User: The target is an Hpt domain-containing protein from Clostridia: MNEIMIQLDKLGAESADALARFMDDEEMYTKYIREFPDEPTMTRLTAAVENADYEEAEKAVHALKGIVNNLGFLPLADAAIDMLEELRDDNIEDALDAYKDVVEEYQKFTDVIREWRSAL

The starting design is an 85-residue minibinder: MKSLNEKLLEEFKEELKKLMKNYLDKYGFFFDDPEDIKKKEEEFKKEVEEVLEEYLKKGADEEEFEKEAKKVLKMFEDLFDQFLR

The two are predicted to dock like this:
């Protein structure tokens, strides 16, 4: 198992399942892991929330959920799903509570990935 | 010694992998528009079918290569399904 996959699994990722979705190609999978912290969807989400634009926040968190599900970042995906469901139900207060979990999990995953990239 | 069909299958698998990599690199997996997702799936299916036809003309076993093509299409579809749910 690749070193970054081991570190991500310590955070709760299911990286082996994700790798299978990328045709078991470790180079392709780790390329998208390496690029994830620079992917703009989280910035889109935080801007939407800061602007109280919850229609845009719903779109951004839906896109984030898709990305992190594909990468196997399960705790982040679960937080994104919770936020998405609350936004779809117009439960803004509960959505903002779930958003706090999205931010926390995003930071955990990107910190590990950035540290791995700096050691390459 | 590998048969012609075995050599063609190895080449076919590699070509389909390169096709998927090129497609994901060109568009990424940042699909935030459901209608765009459907169009991208249809485009990828077309490209896989064109590669399959090329190998069938070379004498590839139709049933075996169609099975491999369907496997790759399913993998690609599973990536998109993450954005639809």
């Amino acid at each position: 198992m690749n070193e970054i996959m081991i570190q991500l699994d310590k955070l709760g990722a299911e990286s082996a399942d994700a790798l299978a979705r990328f045709m078991d190609d470790e180079e392709m999978y780790t390329k998208y892991i390496r690029e994830f912290p620079d992917e703009p969807t989280m910035t889109r989400l935080t801007a939407a929330v800061e602007n109280a634009d919850y229609e845009e926040a719903e779109k951004a968190v839906h896109a984030l959920k898709g990305i992190v599900n594909n990468l196997g970042f399960l705790p982040l995906a679960d937080a994104a799903i919770d936020m998405l469901e609350e936004l779809r139900d117009d439960n803004i207060e509960d959505a903002l509570d779930a958003y706090k979990d999205v931010v926390e999990e995003y930071q955990k995953f990107t910190d590990v990935i950035r540290e791995w990239r700096s050691a390459l | 010694m590998k048969s012609l069909n075995e050599k063609l299958l190895e080449e076919f698998k590699e070509e389909l992998k390169k096709l998927m990599k090129n497609y994901l690199d060109k568009y990424g997996f940042f699909f935030d528009d459901p209608e765009d997702i459907k169009k991208k799936e249809e485009e990828f299916k077309k490209e896989v079918e064109e590669v399959l036809e090329e190998y069938l003309k070379k004498g590839a076993d139709e049933e075996e290569f169609e099975k491999e093509a369907k496997k790759v299409l399913k993998m690609f579809e599973d990536l998109f399904d993450q954005f639809l749910r």

Where do they meet?

Reply: The binder's first and third helices and a loop cover a largely helical site, including target Phe22, Met23, Tyr32, Ile67 and Asn70. All structures and outcomes here are computed, so experiments could disagree.

User: What does Met20→Arg + Phe29→Tyr + Leu79→Phe do?

Reply: It is inferior by the score, so the start remains the running best. The original residues make nonpolar contacts, including target Met23, Tyr32 and Phe22 respectively. The mutant cannot be placed reliably, leaving the cause unclear.

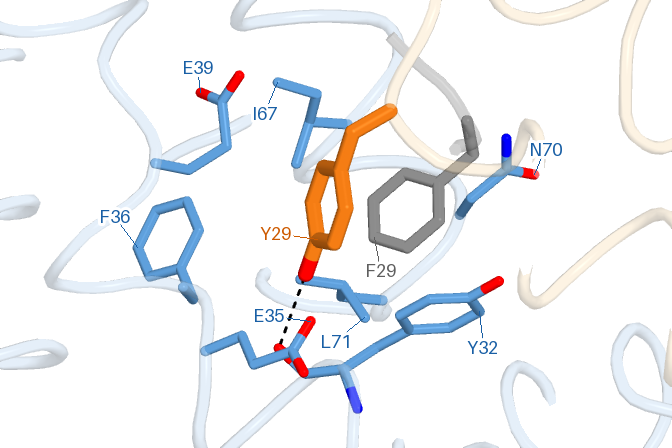
Phe29→Tyr near target Tyr32, Ile67 and Leu71, with the old side chain gray, the new orange and target residues blue. The close-ups each come from a single predicted structure, whose polar contacts are dashed; a bond that most other predictions lack is treated as absent in the text.

User: And Asp32→Pro?

Reply: This is expected to enhance affinity and becomes the running best. The loop position gives up its salt bridge to target Arg44, while binder Phe30 gains target Tyr32, Glu35 and Phe36. Proline may restrain the loop in a useful shape.

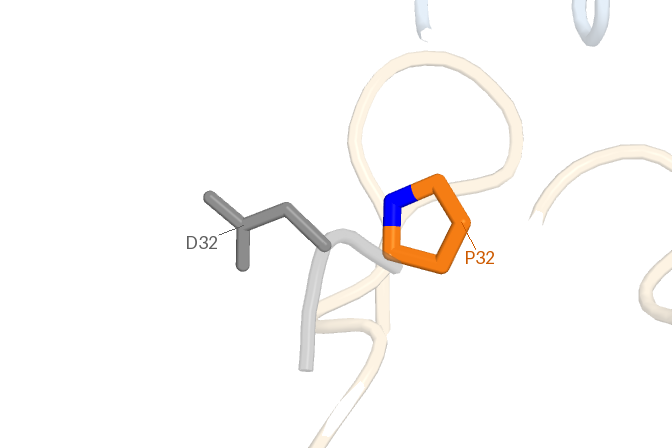
Asp32→Pro, with the old binder overlaid on the new pose and no target residue close enough to draw.

User: What about Leu24→Phe + Phe29→Leu + Phe30→Trp?

Reply: Predicted affinity falls. First-helix position 24 still meets target Tyr32, but in the loop, Leu29 loses target Asn70 and Leu71, and Trp30 loses target Glu35 and Phe36. Phenylalanine may fit both loop positions better, though no mutation is isolated.

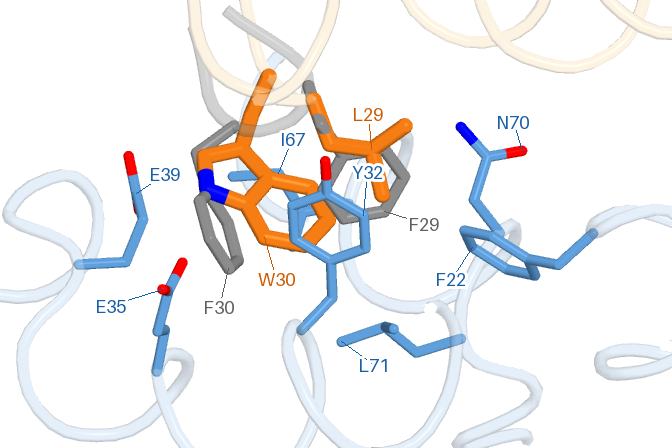
Phe30→Trp + Phe29→Leu among target Phe22, Tyr32 and Ile67.

User: How does Phe31→Glu + Leu79→Ile fare?

Reply: Superior by the score, it becomes the running best. Loop residue Glu31 approaches the like-charged target Glu39, while third-helix Ile79 keeps target Asn70 but loses Phe22. These contacts do not explain the gain.

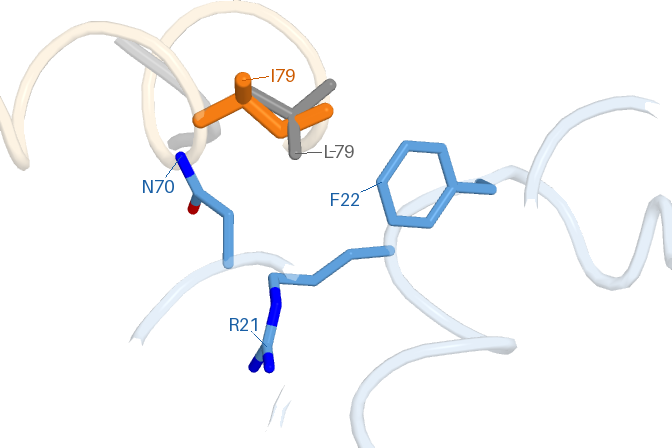
Leu79→Ile beside target Arg21, Phe22 and Asn70.

User: Then Glu31→Ser?

Reply: The score is about level, and Glu31 stays. Serine removes the like-charge pairing with target Glu39 and makes no lasting contact, suggesting that any repulsion costs little.

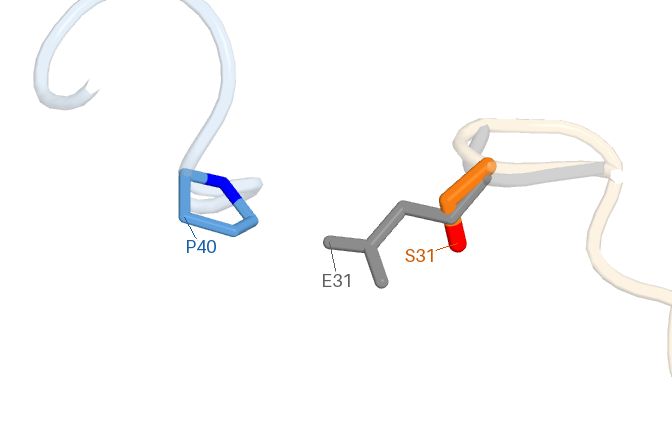
Glu31→Ser near target Pro40.

User: What happens with Asp78→Met?

Reply: Expected affinity is essentially unchanged, so Asp78 remains. This third-helix aspartate only grazes target Asn70, whereas methionine rests against target Arg21. An added contact need not bring a benefit.

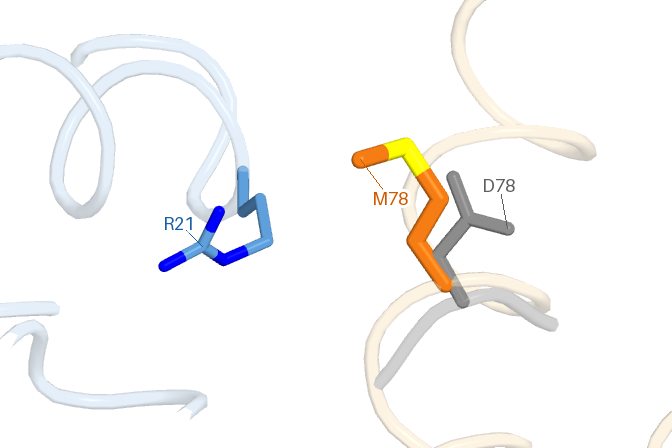
Asp78→Met beside target Arg21.

User: And Phe29→Pro + Arg85→Asn?

Reply: The design is far inferior by the score. Pro29 keeps target Phe22 and Tyr32 but loses Leu71, and binder Asp25 loses its salt bridge to target Lys31. Terminal position 85 keeps a backbone hydrogen bond to target Arg88 but drops one to His62. Removing the aromatic ring plausibly contributes.

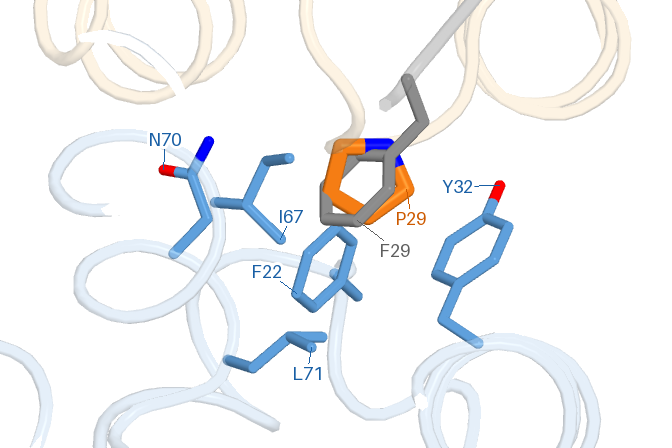
Phe29→Pro among target Phe22, Tyr32, Asn70 and Leu71.

User: What of Lys21→Glu + Gln82→Asn?

Reply: The pair is expected to enhance affinity and is carried forward. In the first helix, Glu21 retains target Met28 and adds a salt bridge to target Lys31, despite approaching target Asp25. In the third, the shorter Asn82 shifts a hydrogen bond from target Asn69 to Asn70. Either change could be responsible.

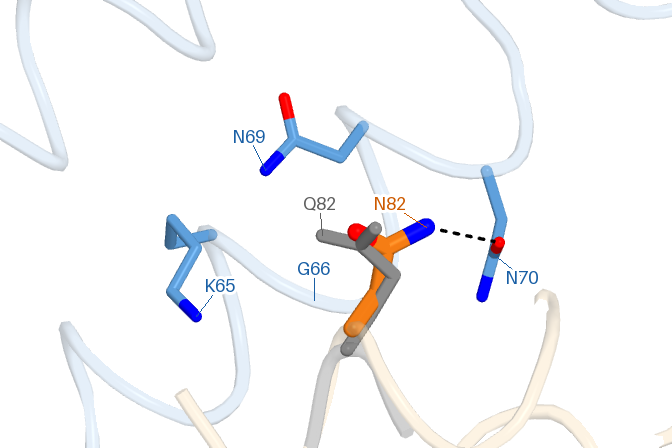
Gln82→Asn beside target Lys65, Gly66, Asn69 and Asn70.

User: How about Lys17→Gln + Met75→Leu + Arg85→Asn?

Reply: This design is superior by the score and takes over as the running best. First-helix Gln17 adds a hydrogen bond to target Met23's backbone, while third-helix Leu75 preserves nonpolar contact with that methionine. Asn85 makes a backbone hydrogen bond to target Arg88, which arginine only brushed in the preceding best. Binder Met20 and Ile79 also gain target Phe22, so the credit may be shared.

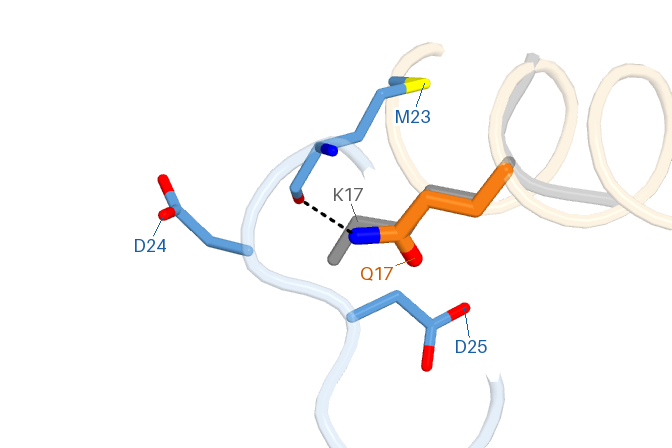
Lys17→Gln near target Met23, Asp24 and Asp25.

User: What does Phe29→Pro + Asp78→Glu do?

Reply: It is expected to reduce affinity. Phe29 nestles among target Phe22, Tyr32, Asn70 and Leu71, whereas proline merely skims target Ile67 and Asn70. Position 78 stays peripheral, making the missing ring the likelier cause.

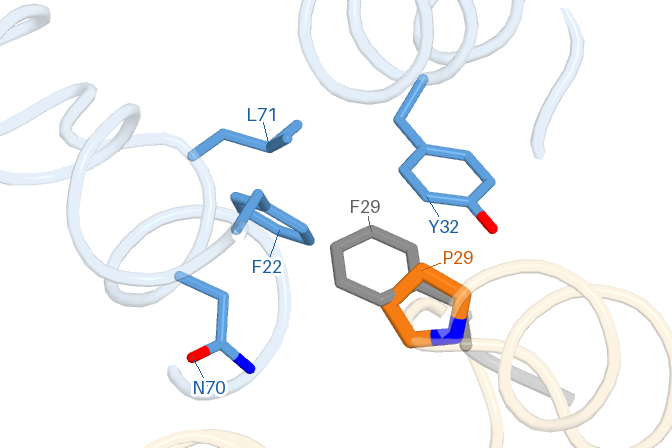
Phe29→Pro with target Phe22, Tyr32, Asn70 and Leu71.

User: And Lys2→Leu + Asn5→Asp + Phe30→Met?

Reply: By the score, it is inferior to the running best. Positions 2 and 5, near the binder's N-terminus, make no persistent target contact before or after. Met30 keeps target Tyr32, Glu39 and Ile67 but loses Glu35 and Phe36, perhaps because a slender chain covers less surface than a ring.

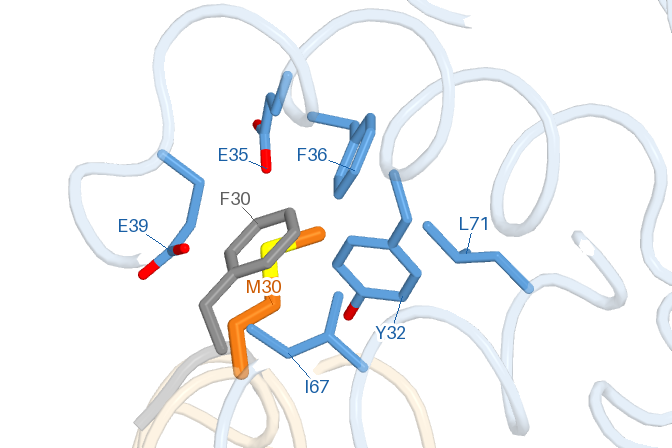
Phe30→Met among target Tyr32, Glu35, Phe36 and Glu39.

User: What about Phe30→Met alone?

Reply: That too is expected to reduce affinity. Here methionine holds none of the ring's target contacts consistently. This isolates position 30 and suggests that its patch prefers a rigid, flat side chain to a flexible one.

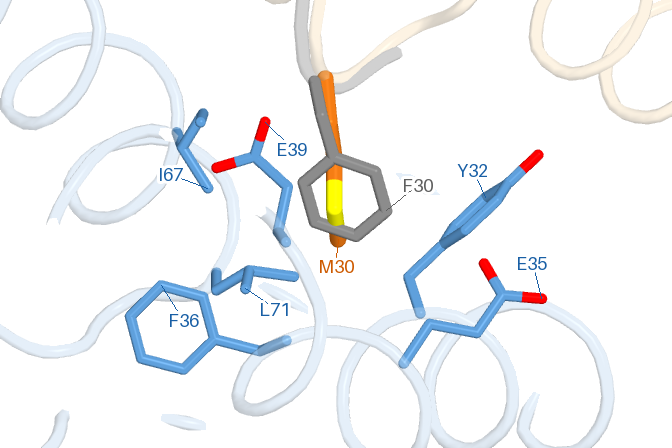
Phe30→Met near target Tyr32, Phe36 and Ile67.

User: How does Met20→Trp + Leu75→Phe + Asn85→Met fare?

Reply: Predicted affinity drops sharply. First-helix Trp20 keeps target Met23 but loses Phe22 and Met28, while positions 75 and 85 keep their partners. Binder Gln17 also loses its hydrogen bond to target Met23. Two bulky rings may crowd that methionine.

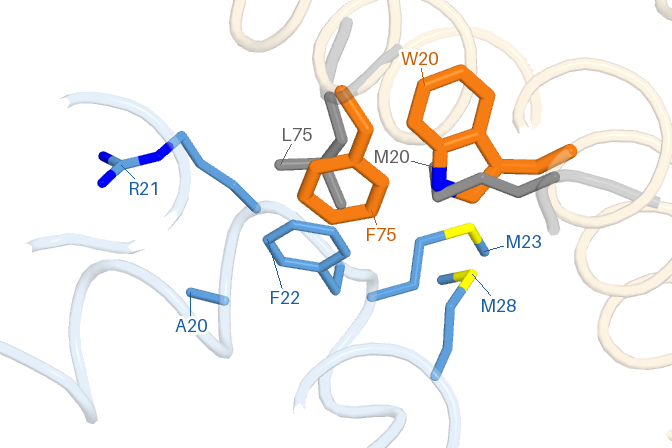
Met20→Trp + Leu75→Phe around target Phe22, Met23 and Met28.

User: Then Glu21→His + Leu24→Met + Phe29→Tyr?

Reply: The result is far inferior by the score. His21 trades the salt bridge with target Lys31 for a hydrogen bond to target Asp25, and Met24 exchanges target Phe22 for Met28. Tyr29 hydrogen-bonds to target Tyr32's backbone but loses Phe22, Asn70 and Leu71. The new polar bonds apparently cannot repay the combined losses.

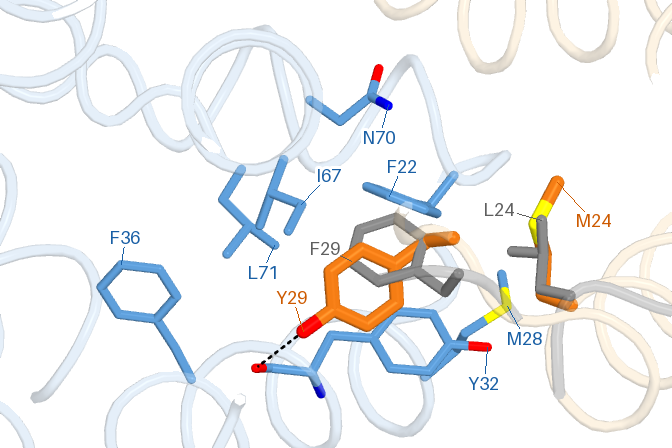
Phe29→Tyr + Leu24→Met among target Phe22, Met28, Tyr32 and Ile67.

User: What happens with Gln17→Ser + Asn82→Gln?

Reply: The score is comparable, and the running best stands. Ser17 hydrogen-bonds to target Asp25 instead of Met23's backbone, and Gln82 bonds to target Asn69 instead of Asn70. Swapping polar partners may roughly balance out.

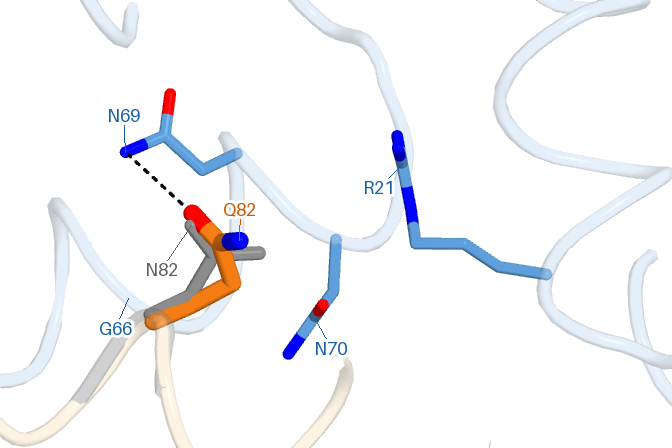
Asn82→Gln beside target Gly66, Asn69 and Asn70.

User: And Leu24→Asn + Asp25→Pro + Leu84→Thr?

Reply: These are expected to reduce affinity greatly. Beforehand, Leu24 lies against target Phe22 and Tyr32, binder Asp25 bonds to target Lys31 and Tyr32, and third-helix Leu84 hardly reaches target His62. No dependable arrangement emerges for the mutant. Proline may disrupt the first helix, and asparagine may suit the aromatic patch poorly.

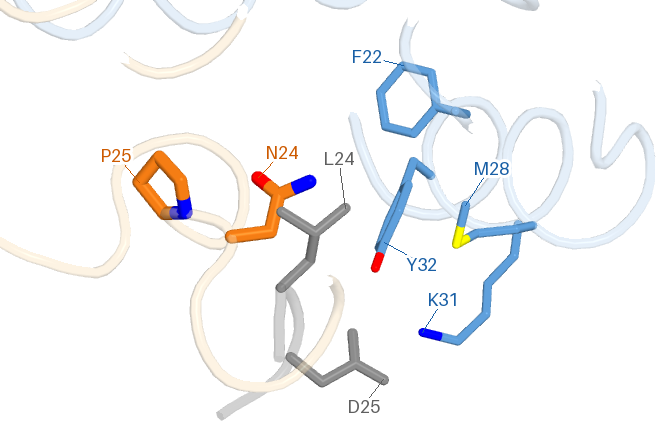
Leu24→Asn + Asp25→Pro near target Phe22, Lys31 and Tyr32.

User: What about Ile79→Lys + Phe83→Arg + Leu84→Phe?

Reply: By the score, this third-helix design is far inferior. Lys79 still meets target Phe22 and Asn70, Arg83 still meets target Gly66 and Ile67, and Phe84 remains marginal. Holding charges against largely nonpolar surface probably costs favorable interactions with water.

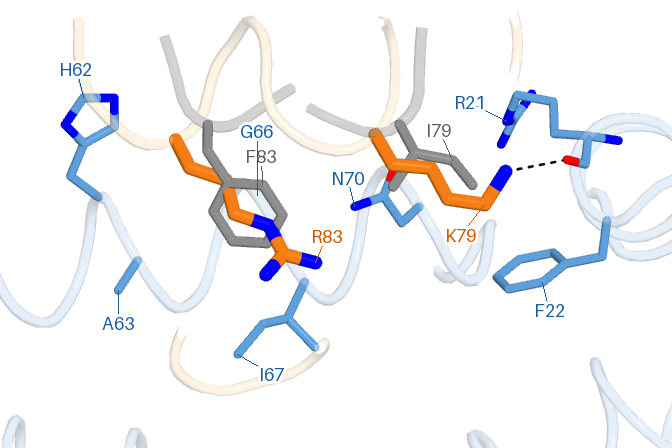
Ile79→Lys + Phe83→Arg beside target Phe22, Gly66, Ile67 and Asn70.

User: Which design is best overall?

Reply: The one carrying Lys17→Gln + Lys21→Glu + Phe31→Glu + Asp32→Pro + Met75→Leu + Leu79→Ile + Gln82→Asn + Arg85→Asn. It is far superior to the start by the score, with a confidently predicted interface.

Its sequence is: MKSLNEKLLEEFKEELQKLMENYLDKYGFFEPDPEDIKKKEEEFKKEVEEVLEEYLKKGADEEEFEKEAKKVLKLFEDIFDNFLN

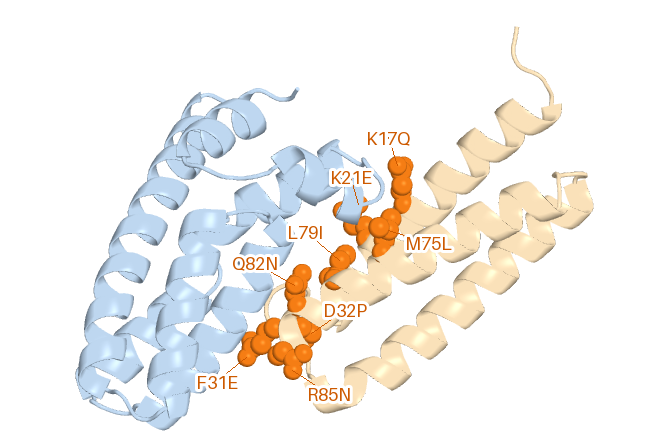
The whole final complex, with the target pale blue, the binder pale orange and side chains that differ from the start as orange spheres.

User: What does this target want from a binder?

Reply: The predictions favor phenylalanines at binder positions 29 and 30, covering the patch around target Tyr32, with proline at 32 in the same loop. They favor moderately sized nonpolar residues at 20, 24, 75 and 79 around target Phe22 and Met23, and phenylalanine at 83 over target Gly66 and Ile67. Acidic residues at binder 21 and 25 pair with target Lys31, while neutral polar residues at 17 and 82 supply hydrogen bonds.

The predictions disfavor replacing either loop phenylalanine, most clearly Phe30. On evidence from combined mutations only, they also argue against bulky rings around target Met23, proline at binder 25, and charges at binder 79 and 83.